Scientist: The target is prefoldin subunit alpha from Parvarchaeum acidophilus: MEIDEEKLSNQLMEIEYIRRELENYVNALNSLQATQDNIARALDGLSGLKSNNDILIPYAQDIFIKGMIKEVDTALVGIGSGIFKSFSFKELKDKLEKDFSEVSENINSIASTIQSLQERGAKLEEEANKLYESYQSSLR

The starting antibody Fv, numbered sequentially along each chain, is: VH: EVQLVQSGRGLVRPGGSLRLSCAASGFTFGLYSMSWVRQGPGMGLEWVSTISGSGDKTYYVDSVKGRFTISRDNSKDTLFLHMTSLRAEDTAVYYCAKNRSVFGIINTLDSWGQGTLVTVSS VL: DIVMTQSPSTLSASVGDRVTITCRASQSILFALAWYQQKPGKAPKLLMYKASTLHTGVPSRFSGSGSGTEFTLTISSLQTDDFATYYCQKALGYPITFGPGTKVEIK

Structure prediction before any mutation:
Amino acid sequence: MEIDEEKLSNQLMEIEYIRRELENYVNALNSLQATQDNIARALDGLSGLKSNNDILIPYAQDIFIKGMIKEVDTALVGIGSGIFKSFSFKELKDKLEKDFSEVSENINSIASTIQSLQERGAKLEEEANKLYESYQSSLR
Amino acid sequence: EVQLVQSGRGLVRPGGSLRLSCAASGFTFGLYSMSWVRQGPGMGLEWVSTISGSGDKTYYVDSVKGRFTISRDNSKDTLFLHMTSLRAEDTAVYYCAKNRSVFGIINTLDSWGQGTLVTVSS
Amino acid sequence: DIVMTQSPSTLSASVGDRVTITCRASQSILFALAWYQQKPGKAPKLLMYKASTLHTGVPSRFSGSGSGTEFTLTISSLQTDDFATYYCQKALGYPITFGPGTKVEIK
């Protein structure tokens, strides 16, 4: 009786821990998927950049001015801490493809962890339901 | 921000049928169990039904078993309650609610819809 | 089925008062108790879960205690926003069961 109640209480606490971990990993997964989508769009856009193309330059909120791409040979890329580095478009494509691959690996790892937590939590939930039903019966 | 937006009011005769809907946003809908809770005029809260995140498990209060069916469409982030053989005592405001937990052993309802008035009268 | 009861059913109080509401379960529900606040014409709002854990955004004047079969909700200094009906809820297993409610009114 006393041991069964303590076991049920411990299982409920572990299920709450798993719930919290799942929420954290799902949020991380959503963030990484958004990052991956941004990289995919950047890669797709590189092939469309051409010299003398008209572009819209953001000037202020909801205000654009017209510009033109003069030459398409390098880009300034943020590398962290507010520092920018010049990349050739080939170097930029290689960097974006590497970044895409790294993000994809992290997504797969997090998805695997989410699955493992769901399986562990579902097993604990089943065990806790059986123990609770037994506990209720013994109190009658 | 979690939001649960419910269908409008329903008026139906005894023995009739009605389907309530609840559109969810702001969370990963398919992970969480969802519940319906009703409140009769001047009455307290009464749990009606719960469905698991995947939809594979459903639970009902005894008074609605065989008459009400809870379901969900996770591709549209929508919860449903199909009510048949309606009785006068089913008259209530029906709330959809989100469970705080992915798992159904602890059922704490951390977000609620605005409520749908269902009136069953001749 | 586990029956949930609350006392008092109605409580008259003034701003600044300390208010205590009691919830009892007919059988042990361990720590699996939730408290909800409901104002007329509005959906309930979660105040507390696991008997004593404050839900996000709930003012610290609310506190909860108890386990097993007896639980309390305390408002340390009642504010005008706190005049409402309060429900406890058995959160462990099925069926999900609410207490009958405690209405906190202006004295």

Colleague: The structures and binding effects here are all model predictions, so experiments might show something different.

Scientist: VH Arg100 forms a salt bridge with target Glu16 but lies near the like charge of target Arg19. Does VH Arg100Glu, in CDR-H3, affect binding?

Colleague: It doesn't appear to: predicted binding is about the same, and the parent sequence stays. VH Glu100 rests against target Arg19, VL Lys50 pairs with target Glu16, and VH Leu31 reaches target Leu22. The replacement salt bridge may offset the lost one.

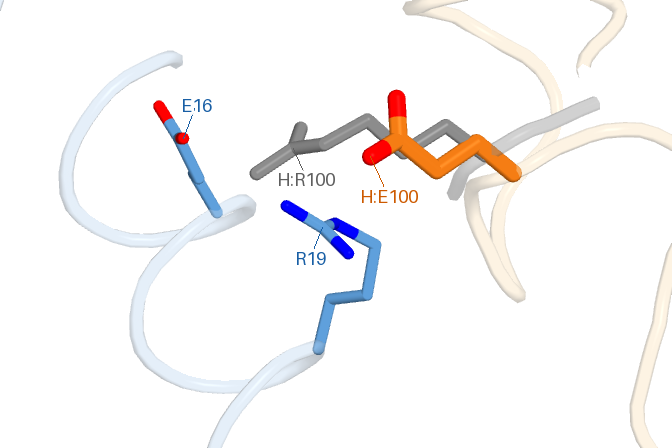
VH Arg100Glu beside target Glu16 and Arg19, with the old side chain gray, the new one orange and target residues blue. Throughout, dashed lines are the polar contacts of just the one model drawn; some don't hold up in repeat predictions, and the text doesn't count them.

Scientist: VL Leu30 contacts target Glu5 and Leu8, and VL Phe31 covers target Ser9, Leu12 and Met13. VL Lys50 grazes target Glu16, while VL Leu92 meets target Leu12 and Tyr132. Does VL Leu30Phe/Phe31Leu/Lys50Arg/Leu92Phe make a better binder?

Colleague: No, it is predicted to be far poorer and is dropped. No reliable binding arrangement emerges. Reshaping several hydrophobic side chains may spoil the fit against the helices, but no single substitution can be blamed.

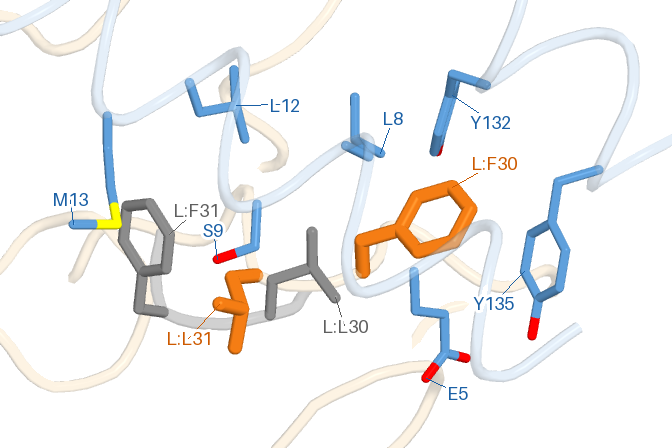
VL Leu30Phe/Phe31Leu with target residues including Glu5, Leu8, Ser9, Leu12 and Met13.

Scientist: VH Val102 lies against target Leu22. Is VH Val102Glu tolerated without loss of affinity?

Colleague: Yes, and predicted affinity even improves, so this becomes the parent sequence. The glutamate hydrogen-bonds to target Gln118, whose amide a valine side chain cannot engage that way. That probably outweighs the packing lost between VH Phe103 and target Arg19, and between VL Ser28 and target Tyr135.

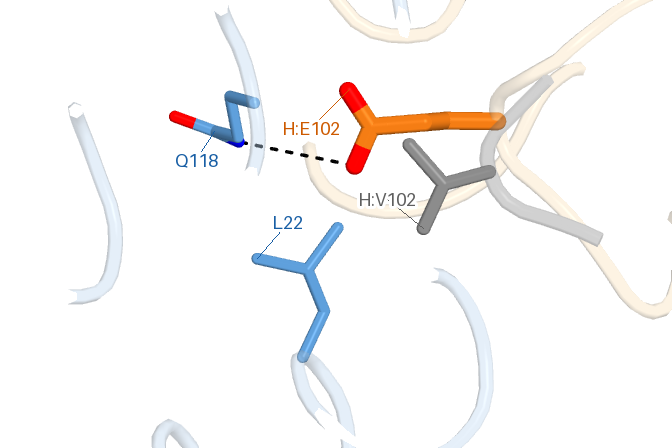
VH Val102Glu with target Leu22 and Gln118.

Scientist: Next door, VH Phe103 nestles among target Ile15, Ile18, Leu22, Gly121 and Glu125. Tell me whether VH Phe103Asn affects binding.

Colleague: It seems to: predicted binding weakens sharply, so phenylalanine stays. The antibody can no longer be placed with confidence. The ring probably fills a largely hydrophobic patch between helices, which a small, polar asparagine would cover poorly.

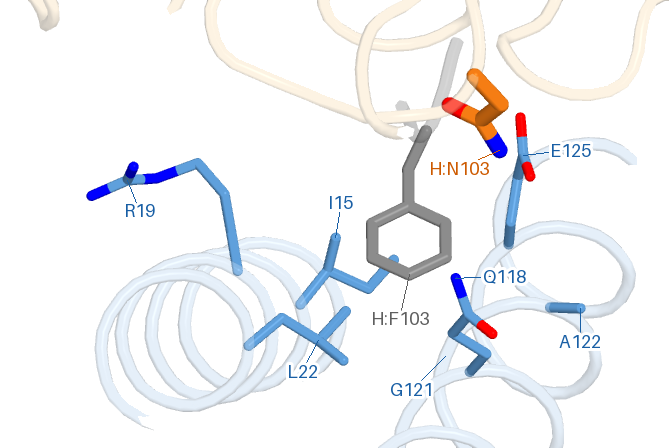
VH Phe103Asn laid onto the parent pose, with target residues including Ile15, Leu22, Gly121 and Glu125.

Scientist: VH Leu31 contacts target Val26, and VH Arg100 pairs with target Glu16. VL Ser28 skims target Glu5 and Tyr135, and VL Leu92 meets target Leu12 and Tyr132. Is VH Leu31Glu/Arg100Met with VL Ser28Val/Leu92Tyr better than the parent sequence?

Colleague: No, modelled binding is much poorer, and the design is set aside without a dependable structure. A charge beside target Val26, the missing arginine salt bridge or crowding by tyrosine could each contribute.

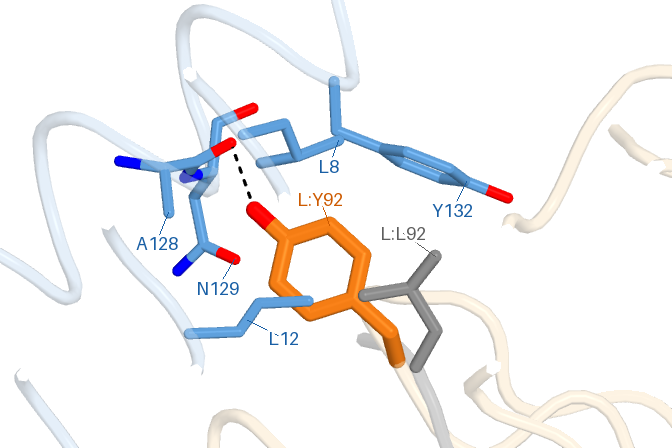
VL Leu92Tyr with target Leu8, Leu12, Ala128, Asn129 and Tyr132.

Scientist: In the CDR1 loops, VH Leu31 touches target Val26, while VL Ala32 has no consistent partner. Is VH Leu31Phe with VL Ala32Glu tolerated?

Colleague: Yes, and computed affinity improves, so both carry forward. VH Phe31 spans target Val26 and Ile114, while VL Glu32 only brushes target Leu12. VH Ile105 gains a backbone hydrogen bond to target Glu125. Meanwhile, VH Tyr32 loses its hydrogen bond to target Glu23, and VL Phe31 its packing against target Ser9 and Leu12. The larger ring plausibly helps by bridging helices, though this design doesn't separate the substitutions.

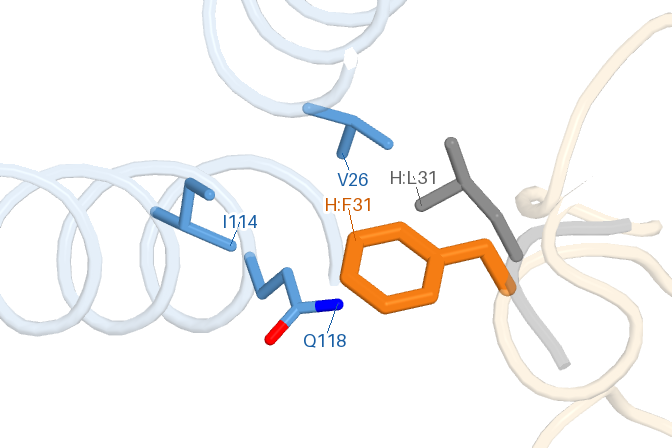
VH Leu31Phe with target Val26, Ile114 and Gln118.

Scientist: Does VH Gly53Pro/Asn99Pro with VL Ala91Ser/Leu92Ile affect binding? Of these, only VL Leu92 steadily contacts the target, at Leu12 and Tyr132.

Colleague: It seems to: predicted binding improves, and all four enter the parent sequence. VL Ile92 keeps those contacts and adds a backbone hydrogen bond to target Tyr132. VL Gln27 now hydrogen-bonds to target Gln136. VH Phe103 gains packing against target Gln118, where VH Glu102 retains only its hydrogen bond. The prolines and serine make no steady target contact. They might shape the loops, but the credit can't be divided.

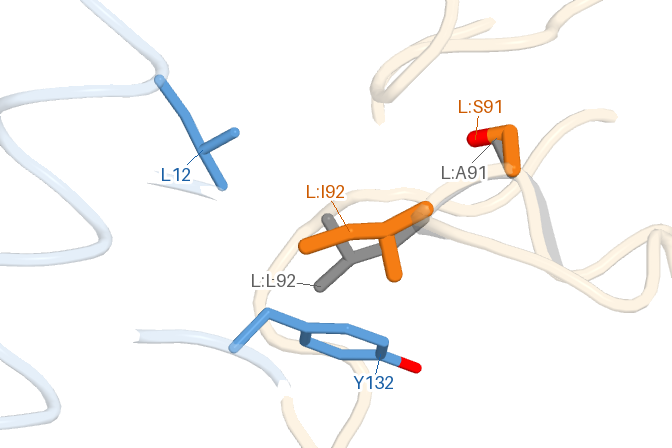
VL Ala91Ser/Leu92Ile with target Leu12 and Tyr132.

Scientist: VH Phe31 now lies across target Val26, Ile114 and Gln118. Is the reversion VH Phe31Leu a better binder?

Colleague: No, it is predicted to be poorer, so the ring stays. Leucine merely grazes target Gln118, which also loses its hydrogen bond with VH Glu102 and its packing with VH Phe103. VL Gln27 lets go of the target Gln136 backbone. This isolated substitution suggests that the ring both covers hydrophobic surface and steadies other contacts.

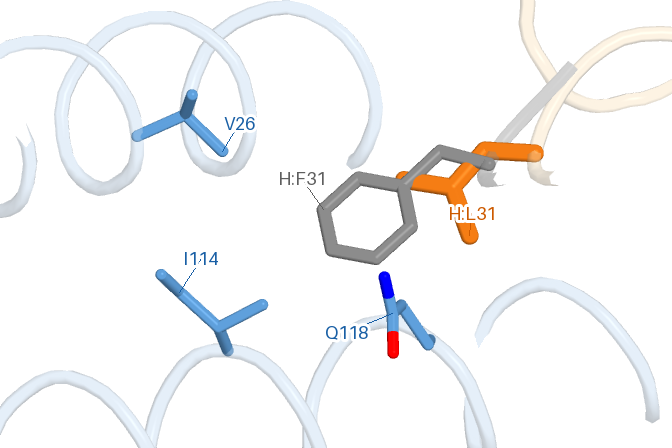
VH Phe31Leu with target Val26, Ile114 and Gln118.

Scientist: VH Arg100 contacts target Glu16 and Arg19. VH Gly104 and Ile105 make backbone hydrogen bonds to target Glu125, with the isoleucine also against target Leu12, Ala128 and Asn129. VL Gly93 skims target Tyr132. Is VH Arg100Trp/Gly104Asp/Ile105Met with VL Gly93Leu tolerated?

Colleague: No, expected affinity falls steeply, and the parent sequence stands. The complex is too uncertain to read contacts from. Aspartate might repel target Glu125, and replacing glycines might strain the loops, but neither effect is isolated.

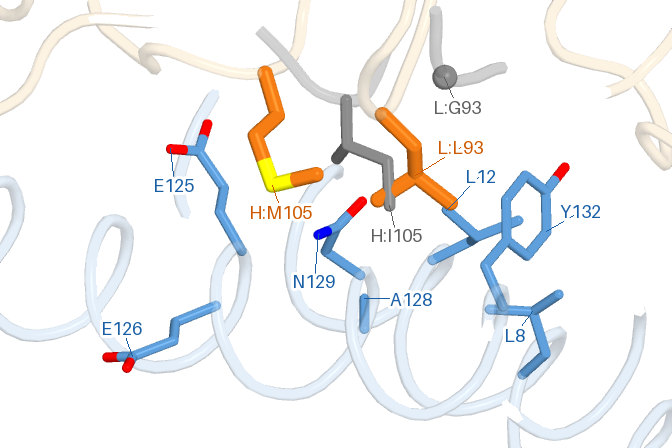
VH Ile105Met and VL Gly93Leu with target residues including Leu12, Glu125, Ala128, Asn129 and Tyr132.

Scientist: VH Glu102 hydrogen-bonds to target Gln118, and VL Ser28 to target Tyr135 and Gln136. VH Ile105 and VL Ile92 share target Leu12. Tell me whether VH Glu102Leu/Ile105Leu with VL Ser28Phe/Ile92Tyr affects binding.

Colleague: It seems to: modelled binding weakens greatly, and nothing is kept. There is no trustworthy pose. Leucine and phenylalanine cannot make the side-chain hydrogen bonds of glutamate and serine, and the new rings may crowd the target helix.

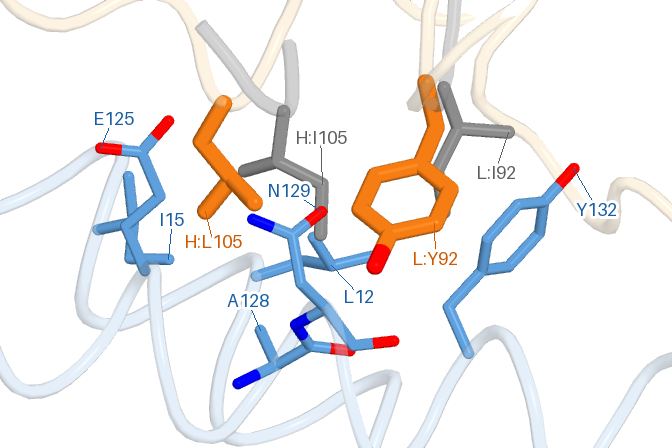
VH Ile105Leu and VL Ile92Tyr laid onto the parent pose, with target residues including Leu12, Glu125 and Tyr132.

Scientist: VH Phe31 and Glu102 both engage target Gln118, VL Ile92 meets target Leu12 and Tyr132, and VH Pro99 has no steady partner. Does VH Phe31Leu/Pro99Asn/Glu102Val with VL Ile92Leu bind better?

Colleague: No, predicted binding is far poorer, so these reversions are discarded. VH Leu31 contacts target Glu23 and Val26, and VH Val102 lies against target Arg19, without the bond to target Gln118. VL Leu92 keeps its packing but loses the backbone hydrogen bond. VH Tyr32 regains target Glu23 and VH Thr28 meets target Val26, apparently too little to compensate.

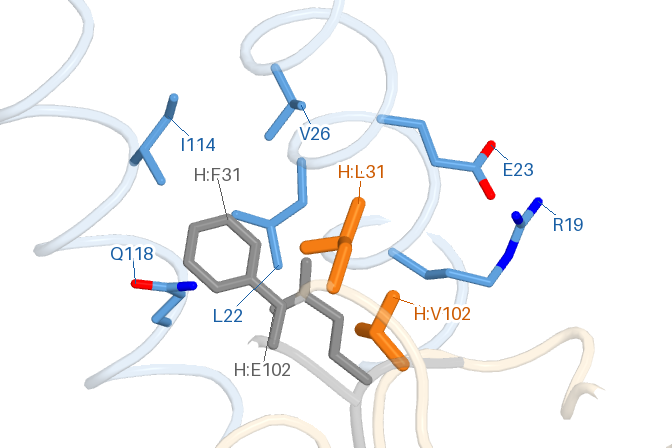
VH Phe31Leu/Glu102Val with target residues including Arg19, Glu23, Val26, Ile114 and Gln118.

Scientist: VH Arg100 pairs with target Glu16, VH Gly104 and Ile105 hold target Glu125, and VL Gly93 brushes target Tyr132. Is VH Arg100His/Gly104Lys/Ile105Glu with VL Gly93Ser tolerated?

Colleague: No, much of the predicted affinity is lost, and the parent sequence remains. The antibody sits differently: VH His100 grazes target Glu125, VH Lys104 meets target Ala122, and VL Ser93 hydrogen-bonds to target Asn30. VH Glu105 has no steady partner. Its charge probably suits the hydrophobic site near target Leu12 poorly, though the other substitutions may matter too.

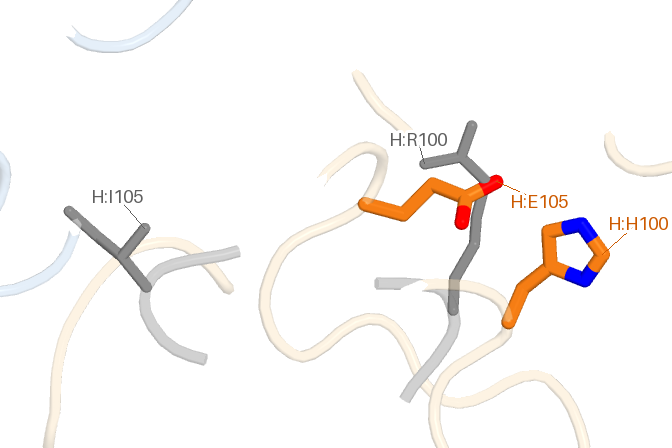
VH Arg100His/Ile105Glu, with the old binder laid onto the new pose.

Scientist: VH Phe31 covers target Val26, Ile114 and Gln118, VH Ile105 and Ile106 touch target Leu12, and VL Gln27 engages target Gln136 and Leu139. Does VH Phe31Ile/Ile105Val/Ile106Thr with VL Gln27Arg affect binding?

Colleague: It seems to: computed binding weakens severely, and the design is dropped. Its placement is unreliable, so I can only infer that smaller VH side chains bury less hydrophobic surface, while arginine may disturb the bonds to target Gln136.

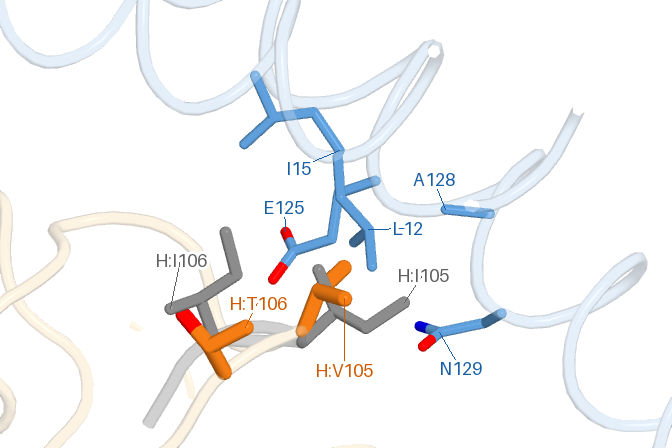
VH Ile105Val/Ile106Thr with target Leu12, Ile15, Glu125, Ala128 and Asn129.

Scientist: Take VH Phe31Leu with VL Ile92Leu, where the ring spans target Val26, Ile114 and Gln118, and the isoleucine meets target Leu12 and Tyr132. Is that a better binder?

Colleague: No, it is predicted to be poorer, and neither is kept. VL Leu92 retains its packing without the backbone hydrogen bond to target Tyr132. The other losses match those of VH Phe31Leu alone, so the missing ring could explain much of the decline.

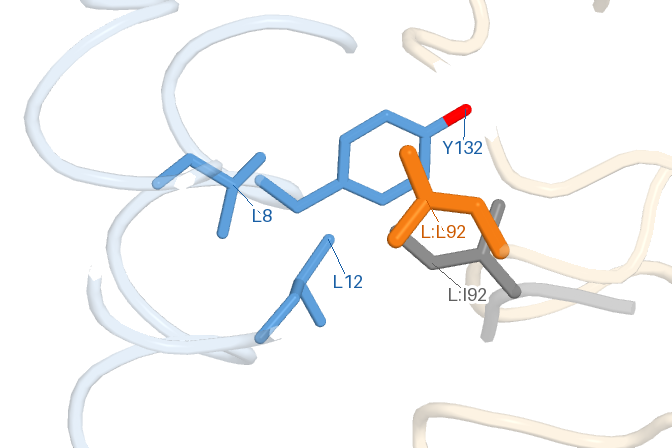
VL Ile92Leu with target Leu8, Leu12 and Tyr132.

Scientist: VH Thr28 skims target Val26, VH Arg100 pairs with target Glu16, VH Phe103 sits among target Ile15, Ile18 and Leu22, and VH Ile106 touches target Leu12. Is VH Thr28Pro/Arg100Gly/Phe103Leu/Ile106Val tolerated?

Colleague: No, expected affinity drops heavily, so the parent sequence is unchanged. No convincing complex emerges. Glycine removes a salt bridge and may loosen CDR-H3, while leucine and valine may leave gaps. Their separate effects are unknown.

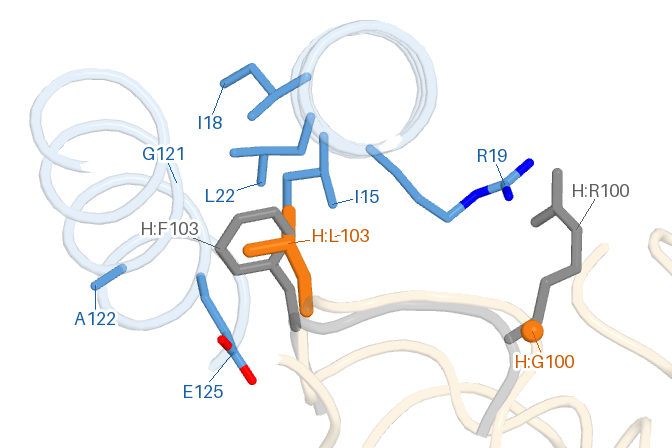
VH Arg100Gly/Phe103Leu with target residues including Ile15, Ile18, Arg19 and Leu22.

Scientist: Which design is best overall?

Colleague: The one carrying VH Leu31Phe/Gly53Pro/Asn99Pro/Val102Glu and VL Ala32Glu/Ala91Ser/Leu92Ile. It is predicted to bind far better than the start, with moderate confidence in its interface: VH: EVQLVQSGRGLVRPGGSLRLSCAASGFTFGFYSMSWVRQGPGMGLEWVSTISPSGDKTYYVDSVKGRFTISRDNSKDTLFLHMTSLRAEDTAVYYCAKPRSEFGIINTLDSWGQGTLVTVSS VL: DIVMTQSPSTLSASVGDRVTITCRASQSILFELAWYQQKPGKAPKLLMYKASTLHTGVPSRFSGSGSGTEFTLTISSLQTDDFATYYCQKSIGYPITFGPGTKVEIK

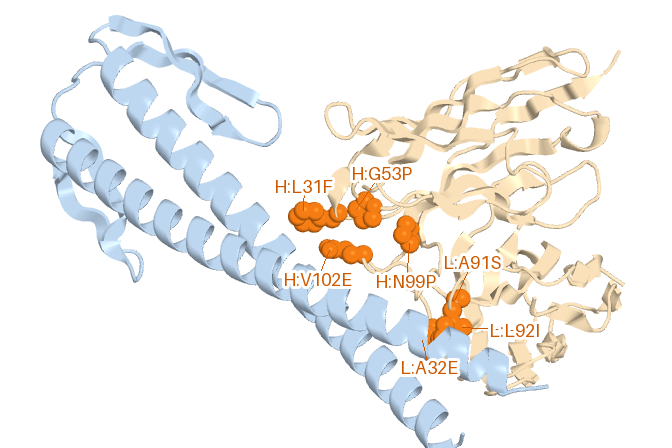
The final complex, with the target pale blue, the binder pale orange and side chains that differ from the start as orange spheres.

Scientist: What does this target want from a binder?

Colleague: The predictions favor hydrophobic coverage of its helices, bordered by hydrogen bonds. Single substitutions give the clearest support for an aromatic ring at VH 103 among target Ile15, Ile18 and Leu22, another at VH 31 across target Val26 and Ile114, and glutamate at VH 102 for target Gln118.

Less directly, they favor isoleucines at VH 105, VH 106 and VL 92 around target Leu12, glycine at VH 104 beside target Glu125, and polar VL Gln27 and Ser28 near target Tyr135 and Gln136. VH Arg100 and VL Lys50 pair with target Glu16, although VH 100 accepts glutamate in the starting design.

They disfavor shrinking either ring. Charges at VH 104 and 105 and aromatics at VL 92 also look risky, but those appear only alongside other substitutions.